The target is a DUF4286 family protein from Chloroflexota.

Target sequence: MAVFYGVMVEVDPKEETAWNEWHTRQHIPKVLALPGFVRATKYRLDTANGDWRQYLTTYELVSREALDAYLQGEAVTRLRADHYHHFGHCTRQSRMILTPTVVVDKPIG

Starting nanobody, numbered sequentially along the chain: EVQLVESGGGVVQPGGSLRLSCVASRIDVSLYEMAWYRQTPGNQRDWLATIDSRGTLIYADSVKGRFTVSRDNAKNTVYLQMNSLRPEDTALYYCRDNGSSYWGQGTLVTVSS

Predicted starting complex, target first:
């Protein structure tokens, strides 16, 4: 059963372009290269509040077991250190695990 | 709001040791990723070490083996033990909750003979 791992990043506007370039072109591909990762989708949250820009990246995993293996392994530590090194001074992060419970499609008709 | 107060800085000779303290208020350090950074004039803050809520320790390559981050939950305090100090470790040191944008005043470490 698929599960999603969400990472919210708030970034200083002064660093937003550089962070997005690095994050999209270097960081996300490194994460997706790991076992069990399927796809990443990055959203910009268009909010009127706060000084920093907000982005949510969702990673689709093939299973909860695959996500747990990532979170308990050494790769997550290395990838987080990479993010702290390059952009820790101008970002802040929060994380979530999302399990789809229902999908409701618009009726065909 | 959230306050993080760094202390323990001072002047030491090369090869010396210092332990920095970061006392938090309005947050519980055991529930957050806590980190240490340092800054020299004219430069951005450099990440040094992180301790997450599960106790996992992550270090920058420049300090691995010399610095140790730890936490005392009863005192709501995060520590940075700095050993084998070098002149290039001279900087203003900050503690930070990685889930917020708050930066305190820092504590100055000077390594010189």
């Amino acid at each position: 059963m698929a599960v999603f791992y969400g990472v919210m990043v708030e970034v200083d506007p002064k660093e937003e372009t550089a962070w997005n370039e690095w994050h999209t072109r270097q960081h996300i591909p490194k994460v997706l290269a790991l076992p069990g990762f399927v796809r990443a989708t990055k959203y910009r949250l268009d909010t009127a509040n706060g000084d920093w820009r907000q982005y949510l990246t969702t990673y689709e995993l093939v299973s909860r077991e695959a996500l747990d293996a990532y979170l308990q392994g050494e790769a997550v530590t290395r990838l987080r250190a990479d993010h702290y090194h390059h952009f820790g001074h101008c970002t802040r992060q929060s994380r979530m695990i999302l399990t789809p419970t229902v999908v409701v499609d618009k009726p065909i008709g | 709001e959230v306050q993080l107060v760094e202390s323990g800085g001072g002047v030491v000779q090369p090869g010396g040791s210092l332990r920095l303290s970061c006392v938090a208020s309005r947050i519980d350090v055991s529930l957050y990723e806590m980190a240490w950074y340092r800054q020299t004039p004219g430069n951005q803050r450099d990440w040094l070490a992180t301790i997450d809520s599960r106790g996992t320790l992550i270090y920058a390559d420049s300090v691995k083996g010399r610095f140790t981050v730890s936490r005392d939950n009863a005192k709501n305090t995060v520590y940075l033990q700095m050993n084998s100090l070098r002149p290039e470790d001279t900087a203003l040191y900050y503690c930070r909750d990685n889930g917020s944008s708050y930066w305190g005043q820092g504590t100055l470490v000077t390594v010189s003979s």

All structures and binding effects here are computed predictions, and none has been measured.

The first step is S101G in the binder's CDR3, where the serine packs against target W52 and R92 and hydrogen bonds to R92. In the S101G variant, predicted recognition of the target is improved over the starting design. Glycine only grazes R92, while binder S100 gains a backbone hydrogen bond to it and binder N98 loses its backbone pairing with target Q93. Removing the side chain may let the loop settle more comfortably. S101G is carried forward.

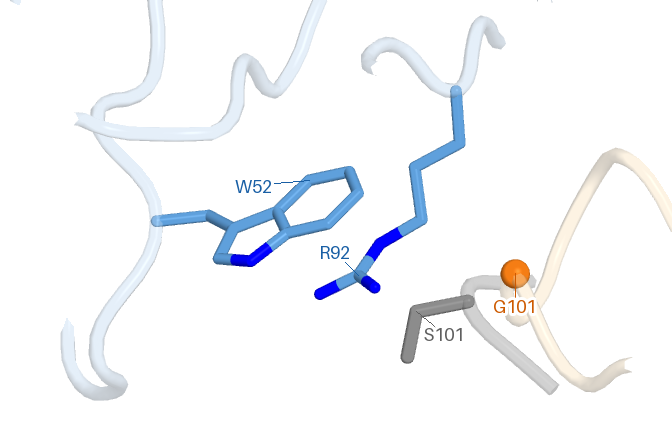
S101G beside target W52 and R92, with the old side chain gray, the new one orange and target residues blue. Only one of the repeated predictions is pictured each time, with dashes for its possible hydrogen bonds; some don't hold up in repeat predictions, and the text doesn't count them.

Step 2 combines I58L in CDR2 with S100R in CDR3. The isoleucine rests on target T77 and A81, and the serine has that backbone bond to R92. The likely effect is that binding gets weaker. Leucine touches target T77 and Y84, the new arginine hardly reaches R92, and binder W103 leaves target H89. Placing a positive charge near R92 could be the cost, but the edits cannot be separated. Neither is kept.

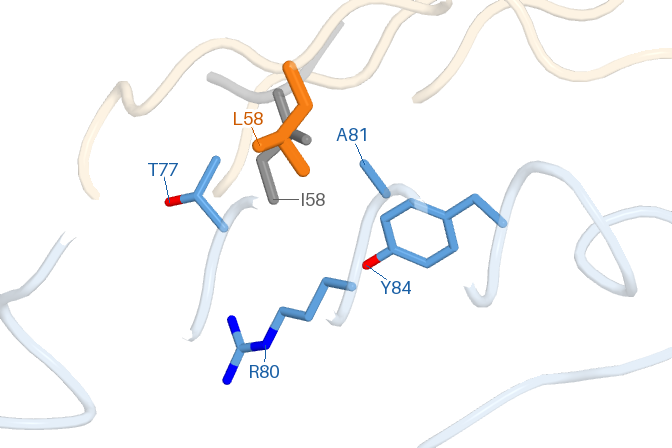
I58L with target T77, R80, A81 and Y84.

Step 3 pairs T56I in CDR2 with N98Q in CDR3. The threonine only brushes target T77, and the asparagine lies loosely by target Y84, R92 and Q93. Together they are predicted to strengthen binding. Isoleucine remains marginal, but the longer glutamine packs on Y84 and hydrogen bonds to Q93 and the backbone of target G88 and T91. Backbone pairing with Q93 returns too, and binder R54 bonds to the backbone of target L71. Glutamine's reach is a plausible explanation, though it is not tested alone. Both edits join the best design so far.

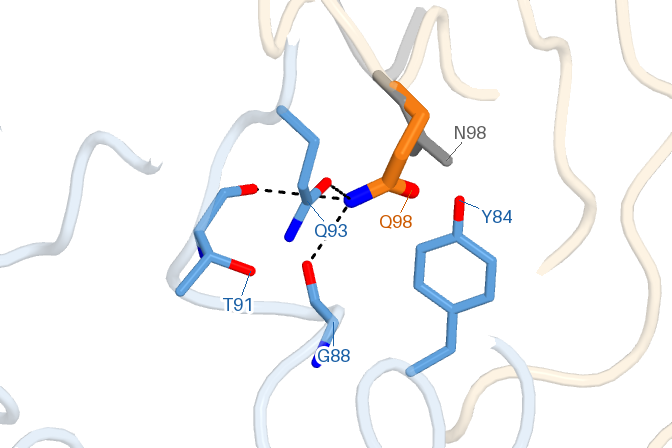
N98Q with target Y84, G88, T91 and Q93.

Step 4 makes R96L and G99R, both in CDR3. The arginine hydrogen bonds to the backbone of target G88 and T91, while the glycine skims target R92 and Q93. Predicted recognition in this variant is far poorer than in the best design so far. Leucine finds no steady contact, the new arginine adds little, and binder Q98 loses its bond to T91. A hydrocarbon side chain cannot donate hydrogen bonds to backbone carbonyls, which may explain the drop, although G99R could contribute. Both are discarded.

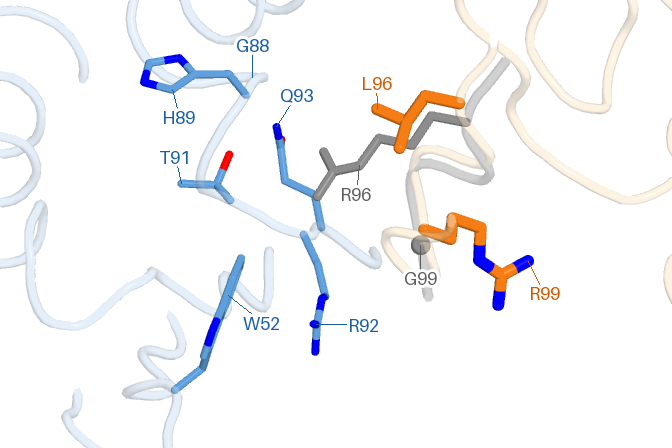
R96L and G99R with target W52, G88, H89, T91, R92 and Q93.

Step 5 is G101T, replacing the CDR3 glycine that grazes target R92. The likely effect is that binding gets much weaker. Threonine packs on target W52, but binder S100 loses its backbone bond to R92, and binder E33 and I58 lose packing on target Y84 and R80, respectively. A branched side chain seems to disturb the loop more than its new contact repays, so glycine stays.

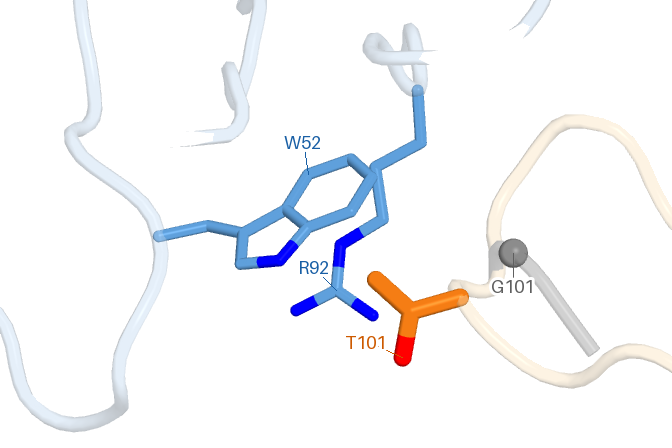
G101T with target W52 and R92.

Step 6 brings Y32R in CDR1 and I58T in CDR2. The tyrosine has no steady target contact, and the isoleucine lies against helix residues T77, R80 and A81 of the target. The pair strengthens predicted binding. Arginine makes no lasting contact either, and threonine keeps the same neighbors. Binder I56 now packs on target L71, while binder R54 loses its bond to L71 and sits near the like-charged target R64. A smaller, more polar residue may suit this partly polar helix face, but the contacts give no clear explanation. Both edits are carried forward.

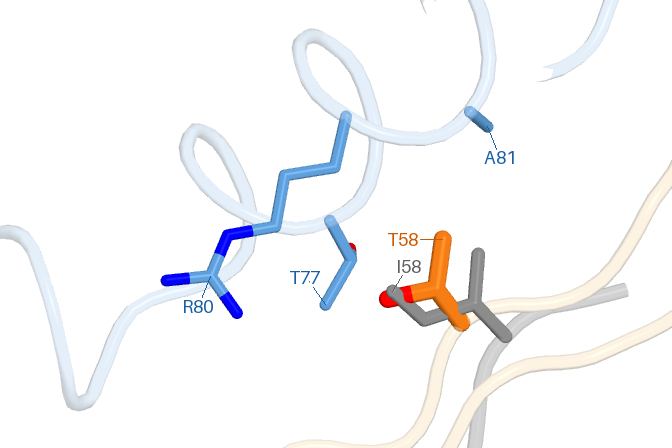
I58T with target T77, R80 and A81.

Step 7 is D52H in CDR2, where the aspartate forms a salt bridge with target R80. In the D52H variant, modelled recognition is poorer than in the best design so far. Histidine packs on target T77, and binder E33 takes up a salt bridge with R80. Binder Y37 loses its hold on target G88 and H89, and binder T50 leaves target Y84. The missing negative charge probably lets the binder shift, and the edit is dropped.

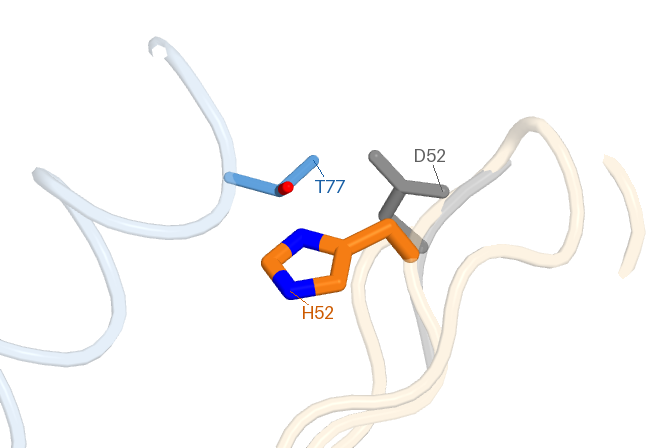
D52H with target T77, the old binder laid onto the new pose.

Step 8 is E33V in CDR1. The glutamate hydrogen bonds to target Y84 and forms a salt bridge with target R95. The likely effect is that binding gets far weaker. The variant cannot be placed on the target with confidence, so there are no new contacts to interpret. Valine's side chain can make neither polar interaction, which suggests the glutamate is an anchor. It stays.

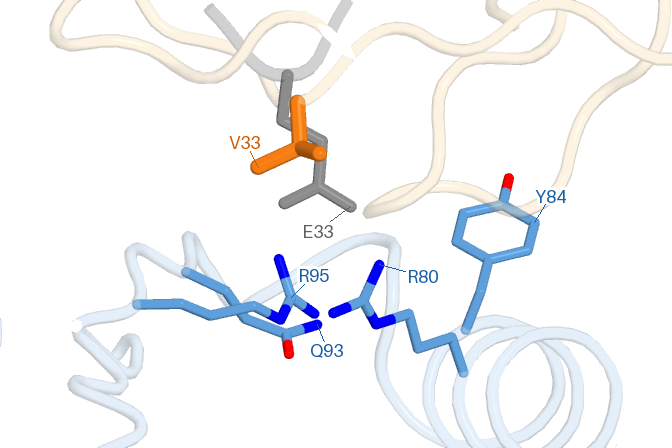
E33V with target R80, Y84, Q93 and R95.

Step 9 combines D28I in CDR1 with Q98M in CDR3. The aspartate has no steady target contact, whereas the glutamine packs on target Y84 and bonds to G88, T91 and Q93. These edits are predicted to weaken binding. Isoleucine stays off the target. Methionine keeps the Y84 packing and the backbone pairing with Q93 but loses the side-chain hydrogen bonds. A long nonpolar residue may sit poorly among these polar groups, though D28I could also matter. Neither is kept.

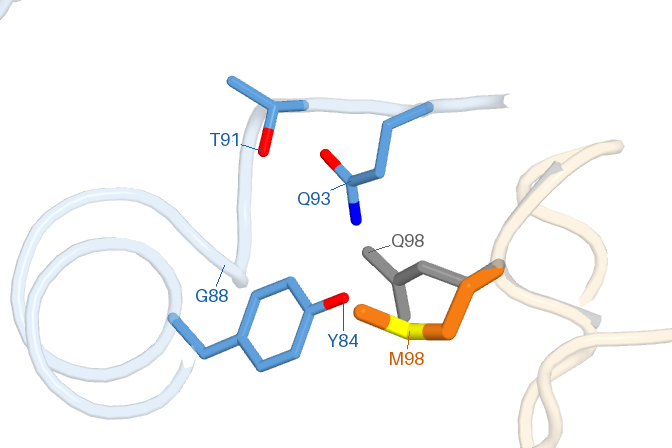
Q98M with target Y84, G88, T91 and Q93.

Step 10 makes R54S in CDR2 and R96T in CDR3. Binder R54 packs on target L71 near R64, and binder R96 bonds to the backbone of target G88 and T91 near R92. Predicted recognition in this variant is much poorer than in the best design so far. Neither new residue holds a contact, and binder I56 comes off L71. Any relief of charge repulsion is apparently outweighed by the lost contacts, with threonine probably too short to reach the target backbone. Both arginines stay.

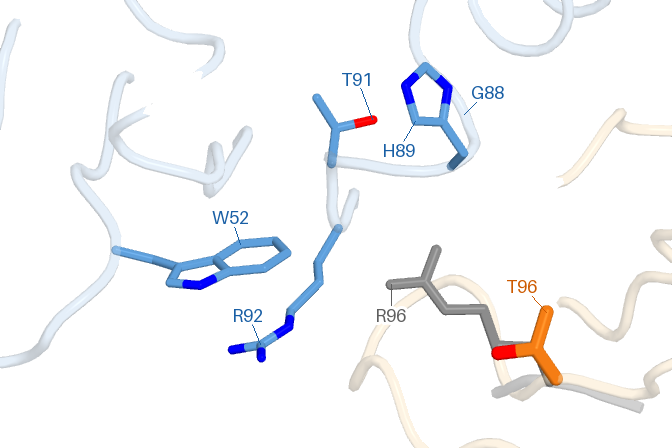
R96T with target W52, G88, H89, T91 and R92.

Step 11 is Y59W, at a CDR2 position that only brushes target A81. The likely effect is that binding gets weaker. Tryptophan makes the same glancing contact and nothing else changes at the interface, so the contacts do not explain the result. Tyrosine is retained.

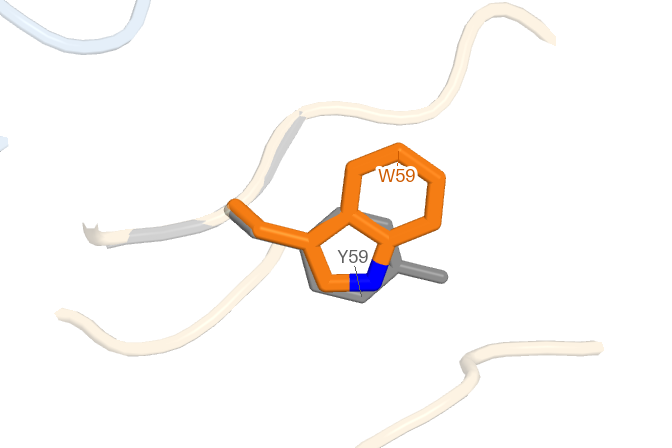
Y59W, with no target residue close enough to be drawn.

Step 12 pairs T50A in CDR2 with Q98T in CDR3. Both old residues pack on target Y84, and the glutamine also bonds to target G88, T91 and Q93. The pair leaves predicted binding about unchanged. Alanine hardly reaches Y84, though binder E33 now packs there. Threonine gives up the glutamine's side-chain bonds but packs on Q93 and preserves the backbone pairing. Those side-chain bonds therefore look dispensable in this combination, perhaps because threonine suits strand-like pairing. The best design so far stays as it is.

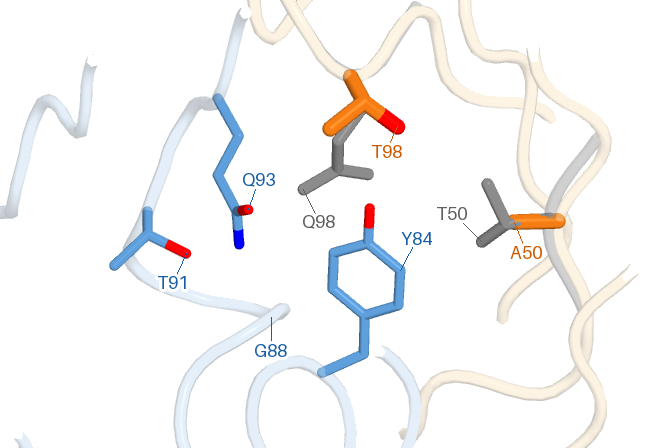
Q98T and T50A with target Y84, G88, T91 and Q93.

Step 13 combines D52S in CDR2 with G101V in CDR3. The aspartate pairs with target R80, and the glycine grazes target R92. In this variant, predicted recognition is far poorer than in the best design so far. Serine makes no steady contact, valine packs on target W52 and R92, and binder R54 leaves target L71. Either the lost salt bridge or another branched residue at binder position 101 could be responsible. Both edits are dropped.

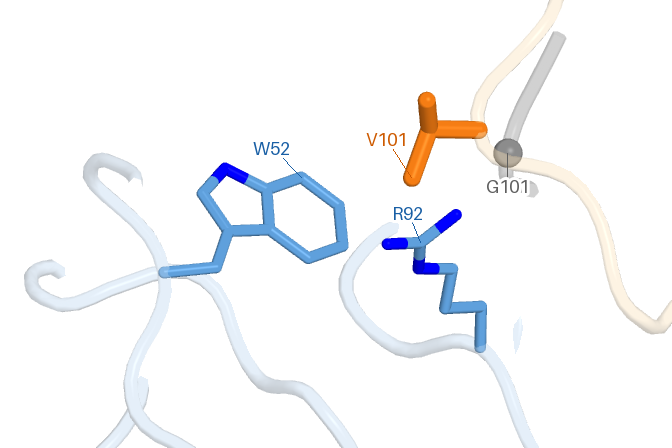
G101V with target W52 and R92.

Step 14 makes T58L in CDR2 and R96W in CDR3. The threonine rests on target T77, R80 and A81, and the arginine bonds to the backbone of target G88 and T91. The likely effect is that binding gets much weaker, and no reliable arrangement of the complex emerges. A bulky ring is probably a poor substitute for arginine's flexible, hydrogen-bonding tip, although leucine at binder position 58 also featured in the setback of step 2. Neither is kept.

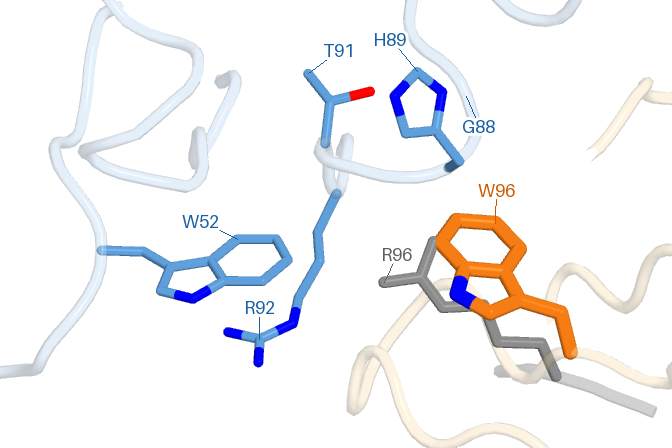
R96W with target W52, G88, H89, T91 and R92.

Step 15 tries D52S alone, replacing the CDR2 partner of target R80. D52S greatly weakens predicted binding. Serine has no stable contact, and binder Y37 and T50 lose their contacts as they did with histidine. A hydroxyl apparently cannot stand in for the charge. This edit could account for step 13 without any help from the valine, and it is discarded.

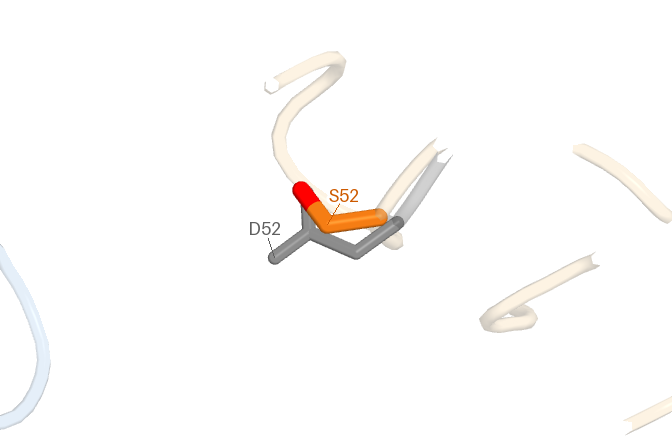
D52S, with the old binder laid onto the new pose and no target residue close enough to be drawn.

Step 16 is E33D, shortening the CDR1 acid that engages target Y84 and R95. In the E33D variant, modelled recognition is poorer than in the best design so far. Aspartate keeps the Y84 hydrogen bond but loses the R95 salt bridge. Binder D52 also loses target R80, and binder Y37 leaves target G88 and H89. Reach seems to matter as well as charge, so glutamate stays.

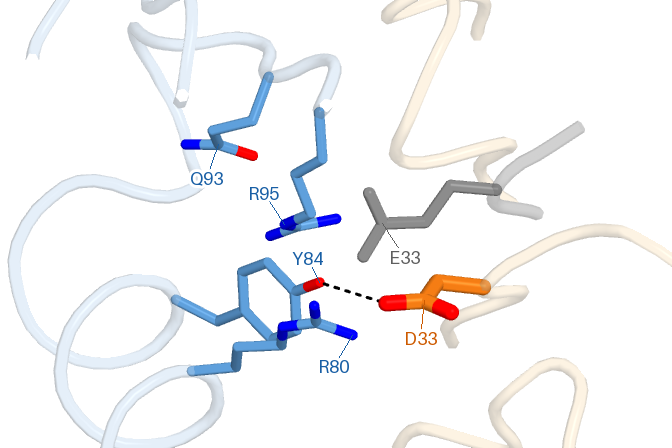
E33D with target R80, Y84, Q93 and R95.

Step 17 is D52G, removing the CDR2 side chain that pairs with target R80. The likely effect is that binding gets far weaker. Glycine makes no steady contact, and binder Y37 and T50 again slip off the target. The resemblance to serine points to the missing carboxylate as the shared cause. Histidine may have cost less because it still touched the target helix. Aspartate is retained.

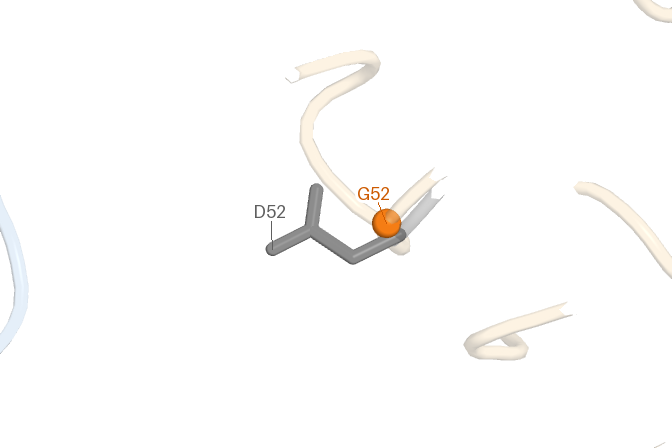
D52G, with the old binder laid onto the new pose and no target residue near enough to be drawn.

Step 18 pairs E33Q in CDR1 with G99P in CDR3. The glutamate engages target Y84 and R95, and the glycine skims target R92 and Q93. Together the edits are predicted to weaken binding greatly, and the binder's position becomes uncertain. Glutamine has the length but lacks the charge for a salt bridge, while proline could distort the backbone beside binder Q98. Either might be enough, and both are dropped.

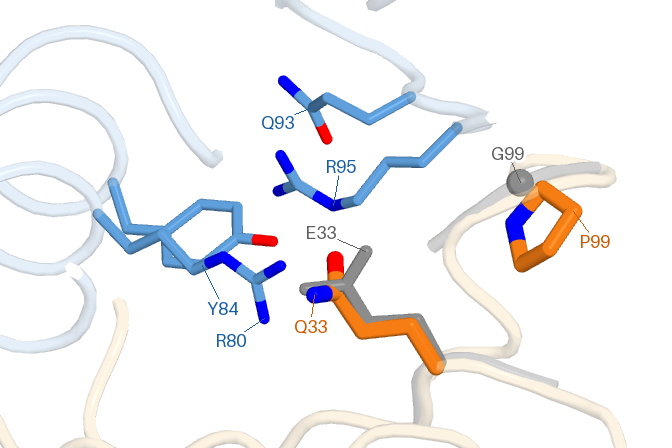
E33Q and G99P with target R80, Y84, Q93 and R95, the variant laid onto the earlier design's pose.

Step 19 combines D52G in CDR2 with R96K in CDR3. The aspartate pairs with target R80, and the arginine bonds to the backbone of target G88 and T91. Predicted recognition in this variant is far poorer than in the best design so far. Glycine again makes no lasting contact, but lysine preserves the bonds to G88 and T91. Since D52G causes a large predicted loss by itself, this says little against lysine. Neither edit is kept.

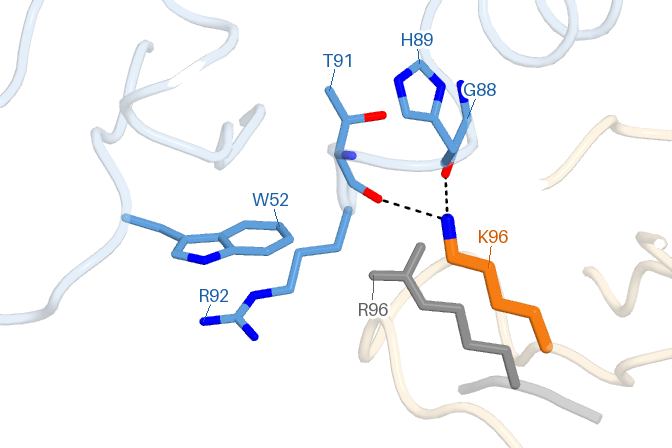
R96K with target W52, G88, H89, T91 and R92.

The best design overall comes from step 6 and carries Y32R, T56I, I58T, N98Q and S101G. Its interface is modelled with confidence, and it is predicted to bind far better than the starting nanobody.

Final sequence: EVQLVESGGGVVQPGGSLRLSCVASRIDVSLREMAWYRQTPGNQRDWLATIDSRGILTYADSVKGRFTVSRDNAKNTVYLQMNSLRPEDTALYYCRDQGSGYWGQGTLVTVSS

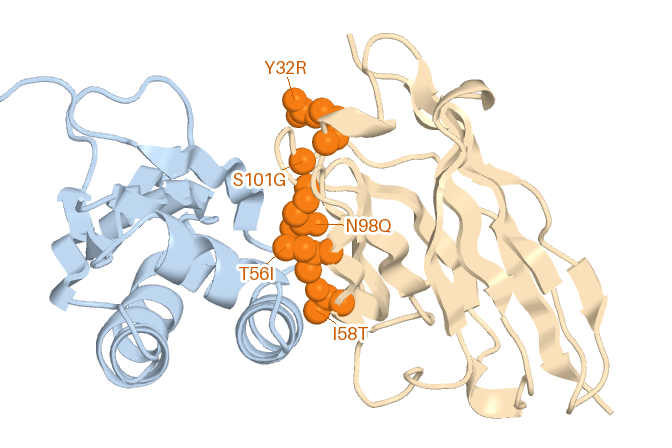
The whole final complex, with the target pale blue, the binder pale orange and side chains that differ from the start as orange spheres.

Against this target, the predictions most clearly favor acids facing its arginines: a glutamate at binder position 33, long enough to reach target R95 while bonding to Y84, and an aspartate at binder position 52 for target R80. They also favor a long hydrogen-bond donor at binder position 96 for the backbone of target G88 and T91. Arginine fills that role and lysine makes the same bonds, though no edit there is tested alone. At binder position 98, glutamine or possibly threonine supports backbone pairing with target Q93, and glycine is preferred at position 101.

Around these, the favored design has binder T58 against the target helix, R54 and I56 on target L71, and W47 on target A81 and Y84, with Y37 and Q44 holding the target's G88 and H89 loop. The framework contacts are never edited, so their importance is untested. The predictions argue against removing either acid, shortening the glutamate, putting short or hydrophobic residues at binder position 96, or adding bulk at positions 59 and 101, even when a larger side chain gains a contact.